# Minibinder design against toxin CcdB

## The starting design and its pose

The starting design is a 76-residue minibinder that lays its third and fourth helices against CcdB, a bacterial toxin that poisons DNA gyrase.

Target sequence: MNRFDVVRNGDSASQRRVPYLLIVQSELLADFPTHVVVPLIRQKGVGSTPASLLNPRFDIENETLVMFTQQLAGLPKRYLGKLVCNLEAQRNTIVRALDFLFDGI

Starting binder: SLLEKVSEELAQLPEKDRKIAEEYLEEVFKEAKKIGMPEGKALSTGRILIKLFKYHPEQFEESAQLTIDEFKERAN

In silico complex, binder last:
């Protein structure tokens, strides 16, 4: 499990609204029993909305998902499903949202 | 109330922005309660949105509404 991996959400109760999880912790912590993730959520009416600092958008499997940074959570490893892709190429956008969360300017 | 628990953060906003934030956060907290969200998670979400208003006011309403809409969808 690497930083910025996108995995399927293994929680059947939330999979429809939260199809994916974004791994935001360092791969140095891959053996920890919990992983820090940000939900990637579906939003109806998502169009050409301007880029958001806190809630940027990414295309995953031909669908536009919203990074729901304000609901960052630690999840047990069992909720982390199959690897779908990795968003390292969008690192700056993701880190900017996380920096706002942790440092806040 | 949860709104009272974030009063210190709200007080950092200009008066007109505070009123807008209170209206949105009241809805955020109402919807969070409906879905059984732990108070700490709801409060943290609210504080993040208040900070967004303070430093990037033009982005607040979009993210607050996104939050409300997601919580409503979760209840369905």
């Amino acid at each position: 499990m690497n930083r910025f991996d996108v995995v399927r959400n293994g929680d059947s109760a939330s999979q429809r609204r939260v199809p994916y999880l974004l791994i935001v912790q360092s791969e140095l912590l891959a053996d920890f029993p919990t992983h820090v993730v940000v939900p990637l959520i579906r939003q109806k009416g998502v169009g050409s909305t301007p880029a958001s600092l806190l809630n940027p958008r990414f295309d995953i499997e031909n669908e536009t998902l919203v990074m729901f940074t304000q609901q960052l959570a630690g999840l047990p490893k069992r909720y982390l499903g199959k690897l779908v892709c990795n968003l390292e190429a969008q690192r700056n956008t993701i880190v900017r949202a996380l920096d706002f969360l942790f440092d806040g300017i | 109330s949860l709104l009272e628990k974030v009063s210190e953060e709200l007080a950092q906003l200009p008066e007109k922005d505070r009123k807008i934030a209170e209206e949105y956060l009241e809805e955020v907290f109402k919807e969070a309660k409906k879905i059984g969200m732990p108070e700490g998670k709801a409060l943290s979400t609210g504080r993040i949105l208040i900070k967004l208003f303070k430093y990037h006011p033009e982005q607040f309403e979009e993210s607050a509404q996104l939050t409300i809409d997601e919580f409503k969808e979760r209840a369905n």

On binder helix 3, Ile48, Lys51, Leu52 and Tyr55 cover a largely hydrophobic patch that includes the target's Leu54, Phe100, Leu101 and Ile105. Helix 4 is more polar: its Gln59, Ser63 and Thr67 hydrogen-bond to the target's Leu53 backbone, Asn55 and Gln70, respectively. Binder Leu66 rests on target Ile41 and Phe68, and binder Glu70 forms a salt bridge with target Arg17.

All structures and binding changes here are computed predictions, with nothing measured in the lab. Each round applies one or more swaps to the parent sequence, meaning the best binder so far.

## Helix 4 and the Phe100 edge of the target

Round 1 combines Ser63Val/Arg74Met on helix 4, for a large predicted loss. Valine cannot make serine's hydrogen bond to target Asn55, while methionine gives up the contact with target Arg17. Binder Thr45 also loses its hydrogen bond to target Gln71. The missing hydroxyl is a plausible cause, but the two swaps are not separated.

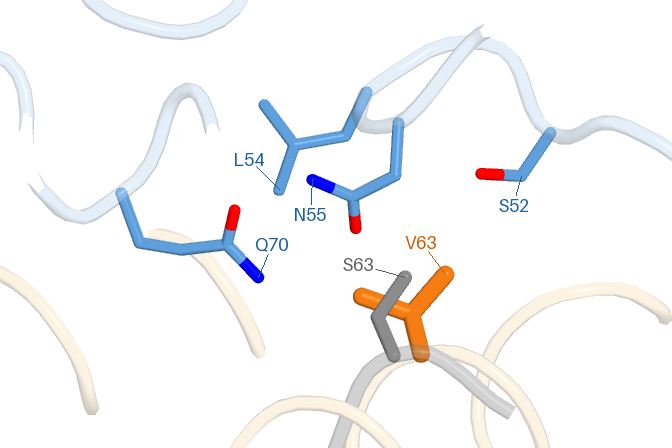
Ser63Val, with the old side chain in gray, the new one in orange, and target Ser52, Leu54, Asn55 and Gln70 in blue. Only one of the repeated predictions is pictured each time, with dashes for its possible hydrogen bonds; the description keeps to bonds found in a majority of the models.

In round 2, Glu70Arg makes the design far less likely to bind, by the model. The glutamate pairs with target Arg17 and lies against Ile41 and Phe68; the variant has no reliable placement. Reversing the charge probably turns attraction into repulsion.

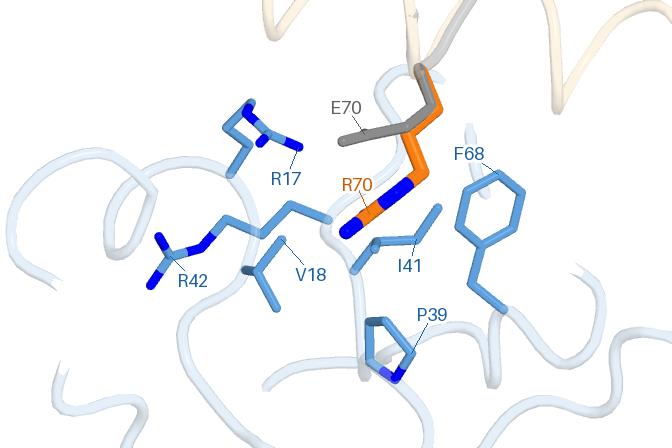
Glu70Arg, laid onto the parent's pose, near target Arg17, Ile41 and Phe68.

Round 3 tries Lys51Leu on helix 3, and the predicted loss is large. Lysine lies along target Phe100 and Gly104, whereas the leucine variant cannot be positioned with confidence. A long, flexible chain with a polar tip may suit this edge better than a branched hydrocarbon.

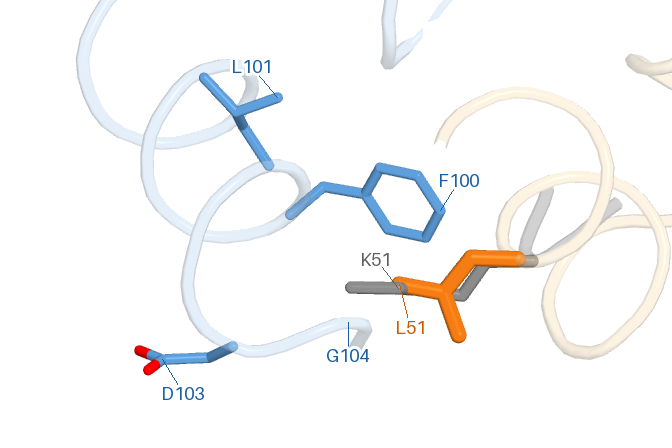
Lys51Leu beside target Phe100, Leu101, Asp103 and Gly104.

## The target's Ser52 loop and its surroundings

Round 4, Gln59Ser/Asp69Asn on helix 4, brings a predicted gain. Serine keeps the hydrogen bond to the target's Leu53 backbone and adds contact with Ser52, suggesting that a short side chain fits closer to this loop. Asn69 grazes target Gln43, where aspartate has no steady partner, and the backbone of binder Leu66 gains a hydrogen bond to that same glutamine. Either swap could be responsible, and both enter the parent sequence.

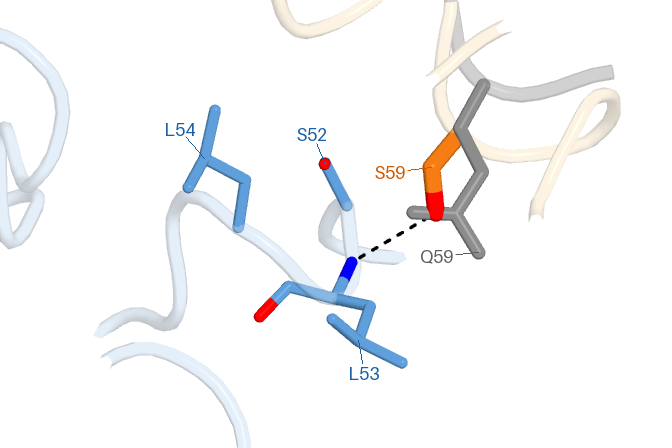
Gln59Ser against target Ser52, Leu53 and Leu54.

With Lys41Glu/Glu73Ile, round 5 yields a large predicted loss. On helix 3, glutamate drops lysine's hydrogen bond to target Gln71. On helix 4, isoleucine reaches target Arg17, Gly45 and Val46, where Glu73 only brushes the arginine, but binder Leu66 lets go of target Gln43. Added hydrophobic contact does not guarantee a better design.

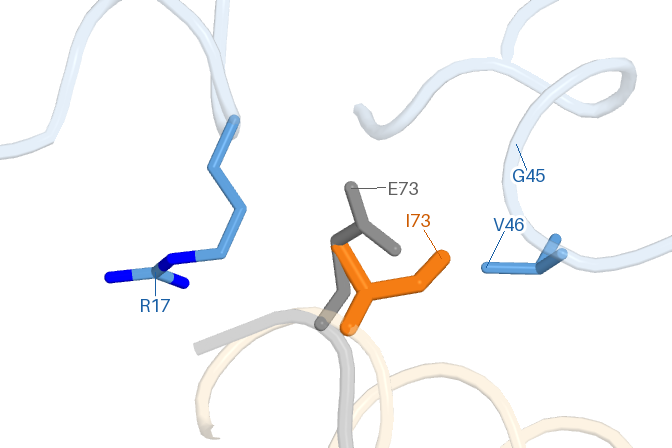
Glu73Ile with target Arg17, Gly45 and Val46.

Round 6 introduces Leu52Arg/Ser59Met, which the model finds much less likely to bind. In the parent sequence, Leu52 sits on target Leu54 and Phe100, and Ser59 bonds to the target backbone. No dependable pose emerges for the variant. Either a charge in the hydrophobic patch or extra bulk against the loop could explain this.

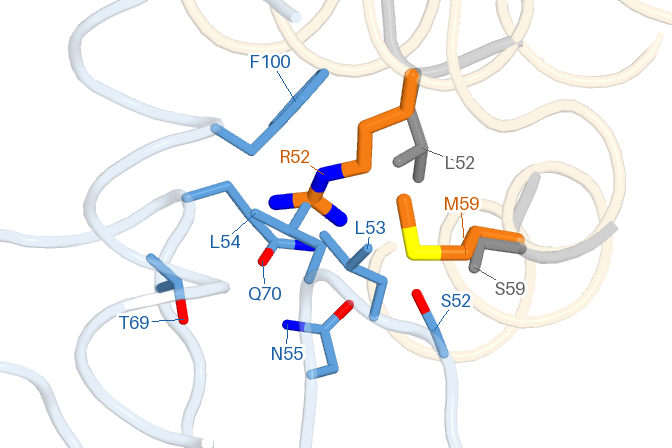
Leu52Arg/Ser59Met, overlaid on the parent's pose, among target Ser52, Leu53, Leu54 and Phe100.

Round 7 makes the swap Glu62Gln on helix 4, a predicted loss. Glutamine still touches target Ser52 but forfeits the salt bridge to Arg57. Since the two side chains are nearly the same size, the charge is probably what matters.

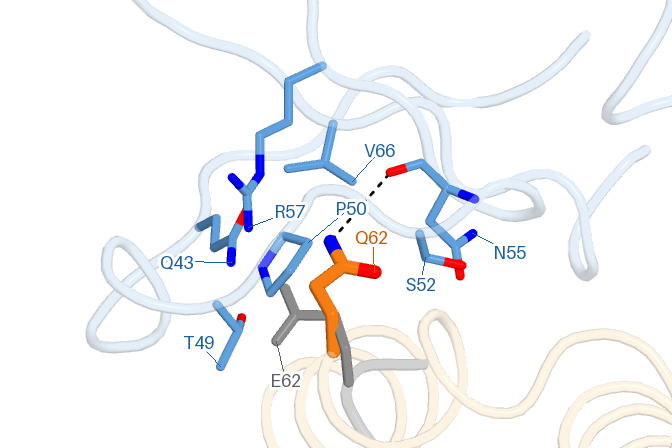
Glu62Gln near target Ser52, Asn55 and Arg57.

Ser63Asp, in round 8, produces a large predicted loss. Serine hydrogen-bonds to target Ser52 and Asn55; aspartate keeps the first bond and engages the backbone of target Leu54 and Asn55. Meanwhile, binder Ile48 comes off target Gln70 and Leu101. The local bonds do not explain the result, though burying a carboxylate may cost more than they return.

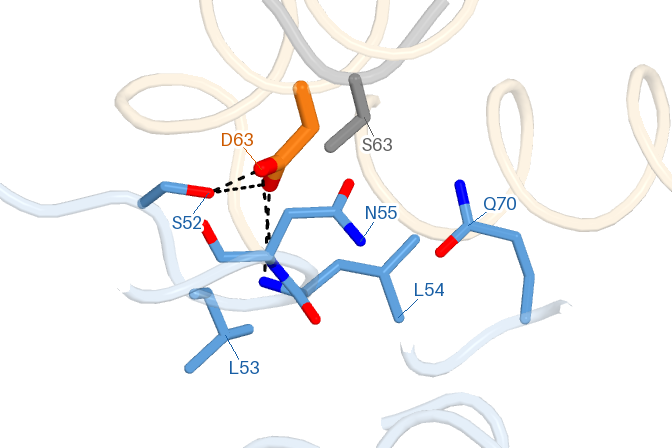
Ser63Asp facing target Ser52, Leu54 and Asn55.

After Glu62Asp in round 9, the design is more likely to bind, by the model. Aspartate retains the salt bridge to target Arg57 and the contact with Ser52, adding a hydrogen bond to that serine's backbone and contacts with target Thr49 and Ala51. The shorter acid seems to tuck into the loop, although binder Lys51 and Phe71 lose some packing. Asp62 joins the parent sequence.

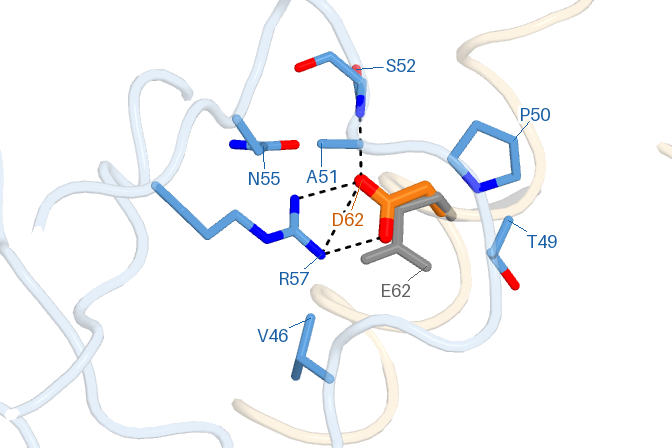
Glu62Asp among target Thr49, Ala51, Ser52 and Arg57.

## The target's Gln43 and Arg17 side

Round 10 tests Leu66Val in the middle of helix 4 and leaves predicted binding about level. Valine preserves the contacts with target Gln43, Asn55 and Val66 and adds Phe68, while binder Lys41 and Asn69 lose hydrogen bonds. A smaller aliphatic residue appears to be tolerated, but the parent sequence keeps leucine.

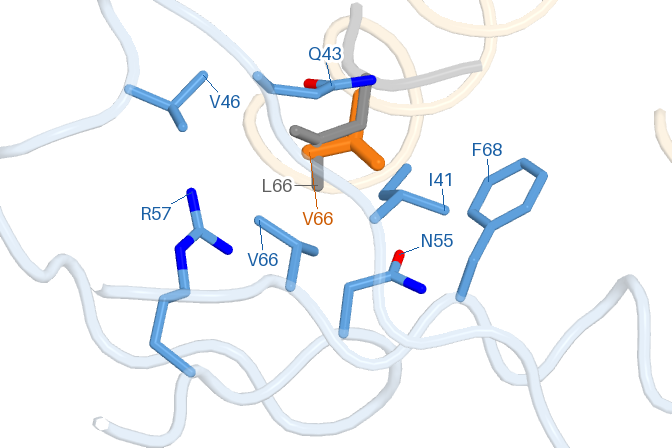
Leu66Val surrounded by target Gln43, Asn55, Val66 and Phe68.

In round 11, Arg74Glu near the end of helix 4 gives a predicted gain. Both side chains lie against target Arg17, but the old one puts two positive charges close together. No new salt bridge appears, so relief of repulsion is the likeliest explanation. Glu74 is carried forward.

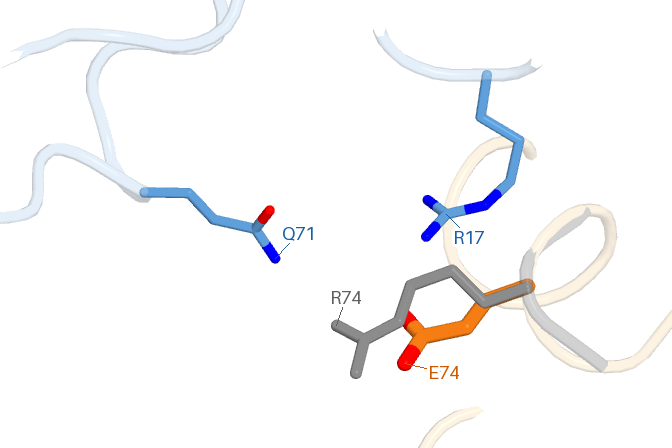
Arg74Glu with target Arg17 and Gln71.

Round 12's Leu66Thr is less likely to bind, according to the model. Threonine maintains the backbone hydrogen bond to target Gln43 and touches Phe68, but leaves target Asn55 and Val66. Binder Asp62 also loses part of its hold on the loop. Because the similarly sized valine is tolerated, polarity is the probable cost.

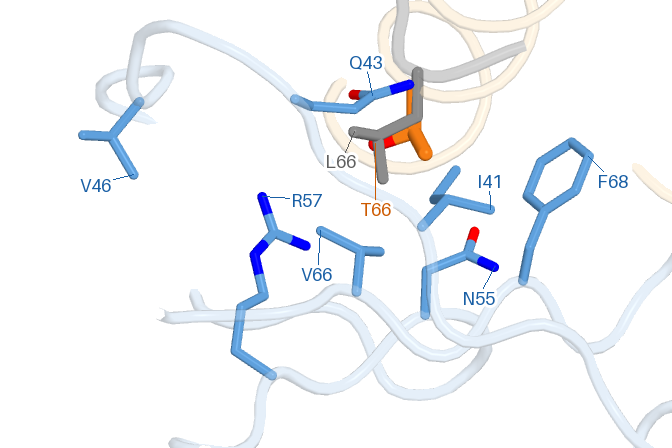
Leu66Thr near target Gln43, Asn55, Val66 and Phe68.

## Across the face of helices 3 and 4

Round 13 pairs Lys51Gln/Glu74Trp, and the result is a predicted loss. Where lysine now only skims the target, glutamine contacts target Phe100 and bonds to the Gly104 backbone. Tryptophan stays against target Arg17 but lacks glutamate's complementary charge, and binder Leu66 and Asn69 lose contacts with target Gln43. These costs may outweigh the new bond, though neither swap is tested alone.

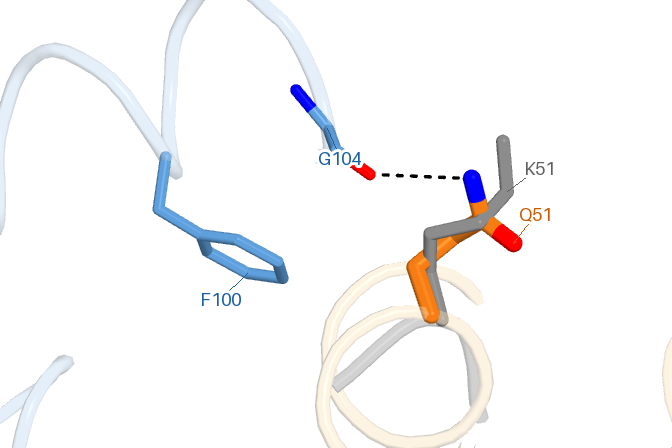
Lys51Gln next to target Phe100 and Gly104.

Leu52Val/Leu66Arg, in round 14, leads to a large predicted loss. The parent's Leu52 covers target Leu54 and Phe100, and its Leu66 fits against target Gln43, Asn55 and Val66. The variant's placement is uncertain. Valine may fall short of the hydrophobic patch, arginine may be unsuited to its site, or both.

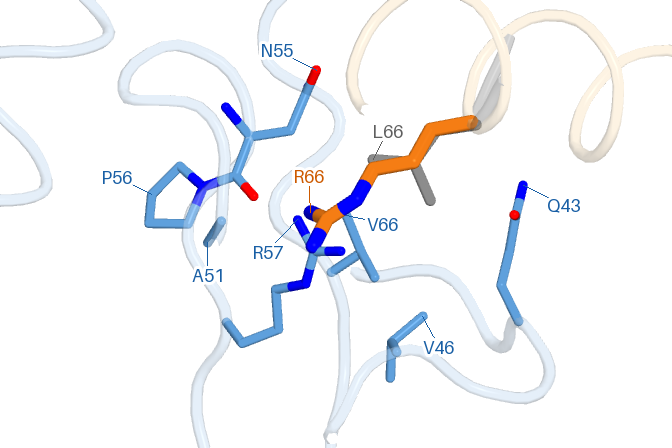
Leu66Arg, superimposed on the parent's pose, by target Gln43, Asn55, Arg57 and Val66.

Round 15 applies Glu70Arg to the current parent sequence, and the model makes it far less likely to bind. This time there is a pose: arginine still touches target Ile41 and Phe68, reaches Val46 and bonds to the Arg17 backbone. However, the salt bridge is gone, and binder Asp62 and Leu66 lose hydrogen bonds. As in round 2, the site appears to need a negative charge.

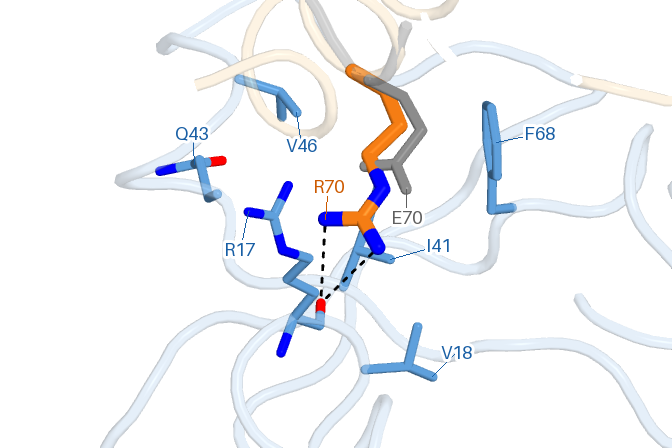
Glu70Arg against target Arg17, Ile41, Val46 and Phe68.

In round 16, Ser59Leu causes a large predicted loss. Leucine touches target Leu53 but cannot replace serine's hydrogen bond to its backbone. Binder His56 and Asp62 also lose bonds to the backbone of target Ile105 and Ser52, respectively. New contacts from helix 3 to target Gln70 and Gln71 suggest that the bulkier residue shifts the binder.

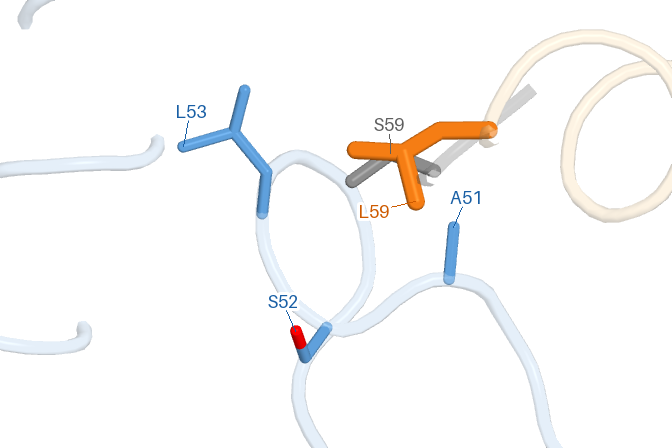
Ser59Leu alongside target Ala51, Ser52 and Leu53.

Round 17 takes Leu66Arg alone, with a large predicted loss. Leucine's fit against target Gln43, Asn55 and Val66 gives way to a complex that cannot be modelled reliably. This swap is therefore enough for a loss like round 14's, perhaps because it crowds a long cation near target Arg57.

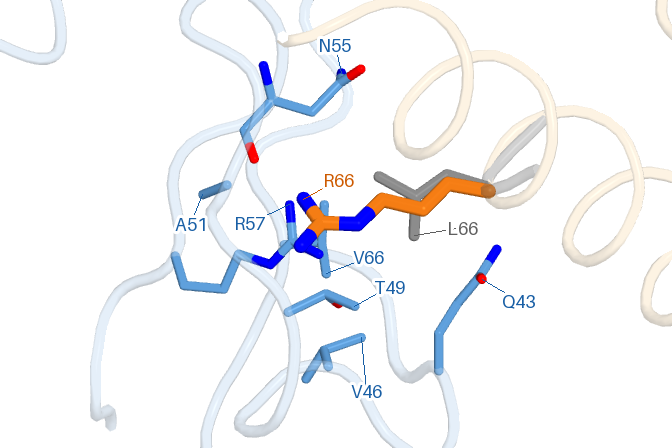
Leu66Arg, placed on the parent's pose, among target Gln43, Val46, Asn55, Arg57 and Val66.

## The whole interface

The best design comes from round 11 and carries Gln59Ser/Glu62Asp/Asp69Asn/Arg74Glu, all on helix 4. By the model, it is far more likely to bind than the starting design, and its interface is confidently predicted.

Final binder: SLLEKVSEELAQLPEKDRKIAEEYLEEVFKEAKKIGMPEGKALSTGRILIKLFKYHPESFEDSAQLTINEFKEEAN

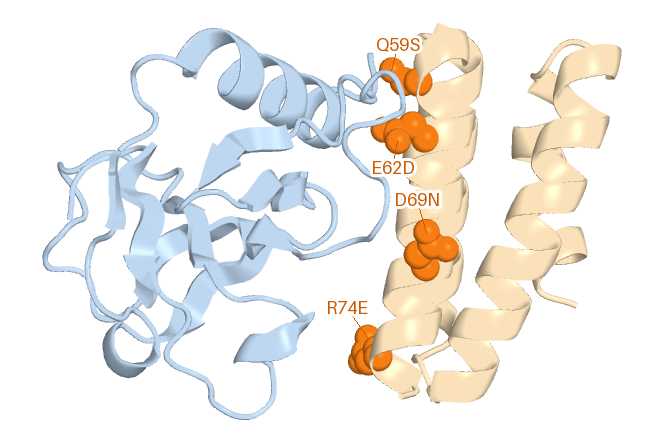
The final complex, with the target in pale blue, the binder in pale orange and the side chains that differ from the start as orange spheres.

Against the target's Ser52 loop, the predictions favor short polar side chains: serines at binder positions 59 and 63, and an acid at 62, preferably aspartate, to pair with target Arg57. Binder position 66 suits an aliphatic residue, either leucine or valine. Near target Arg17, the preference is for glutamates at binder positions 70 and 74. Binder Leu52, Tyr55 and His56 cover the hydrophobic patch around target Phe100 and Ile105, though no single swap isolates their contributions.

The predictions argue against positive charge at binder positions 66, 70 and 74, threonine at 66, a neutral amide at 62, aspartate at 63, and leucine at 51 or 59. Overall, they favor close fit and matched charge over added hydrophobic bulk.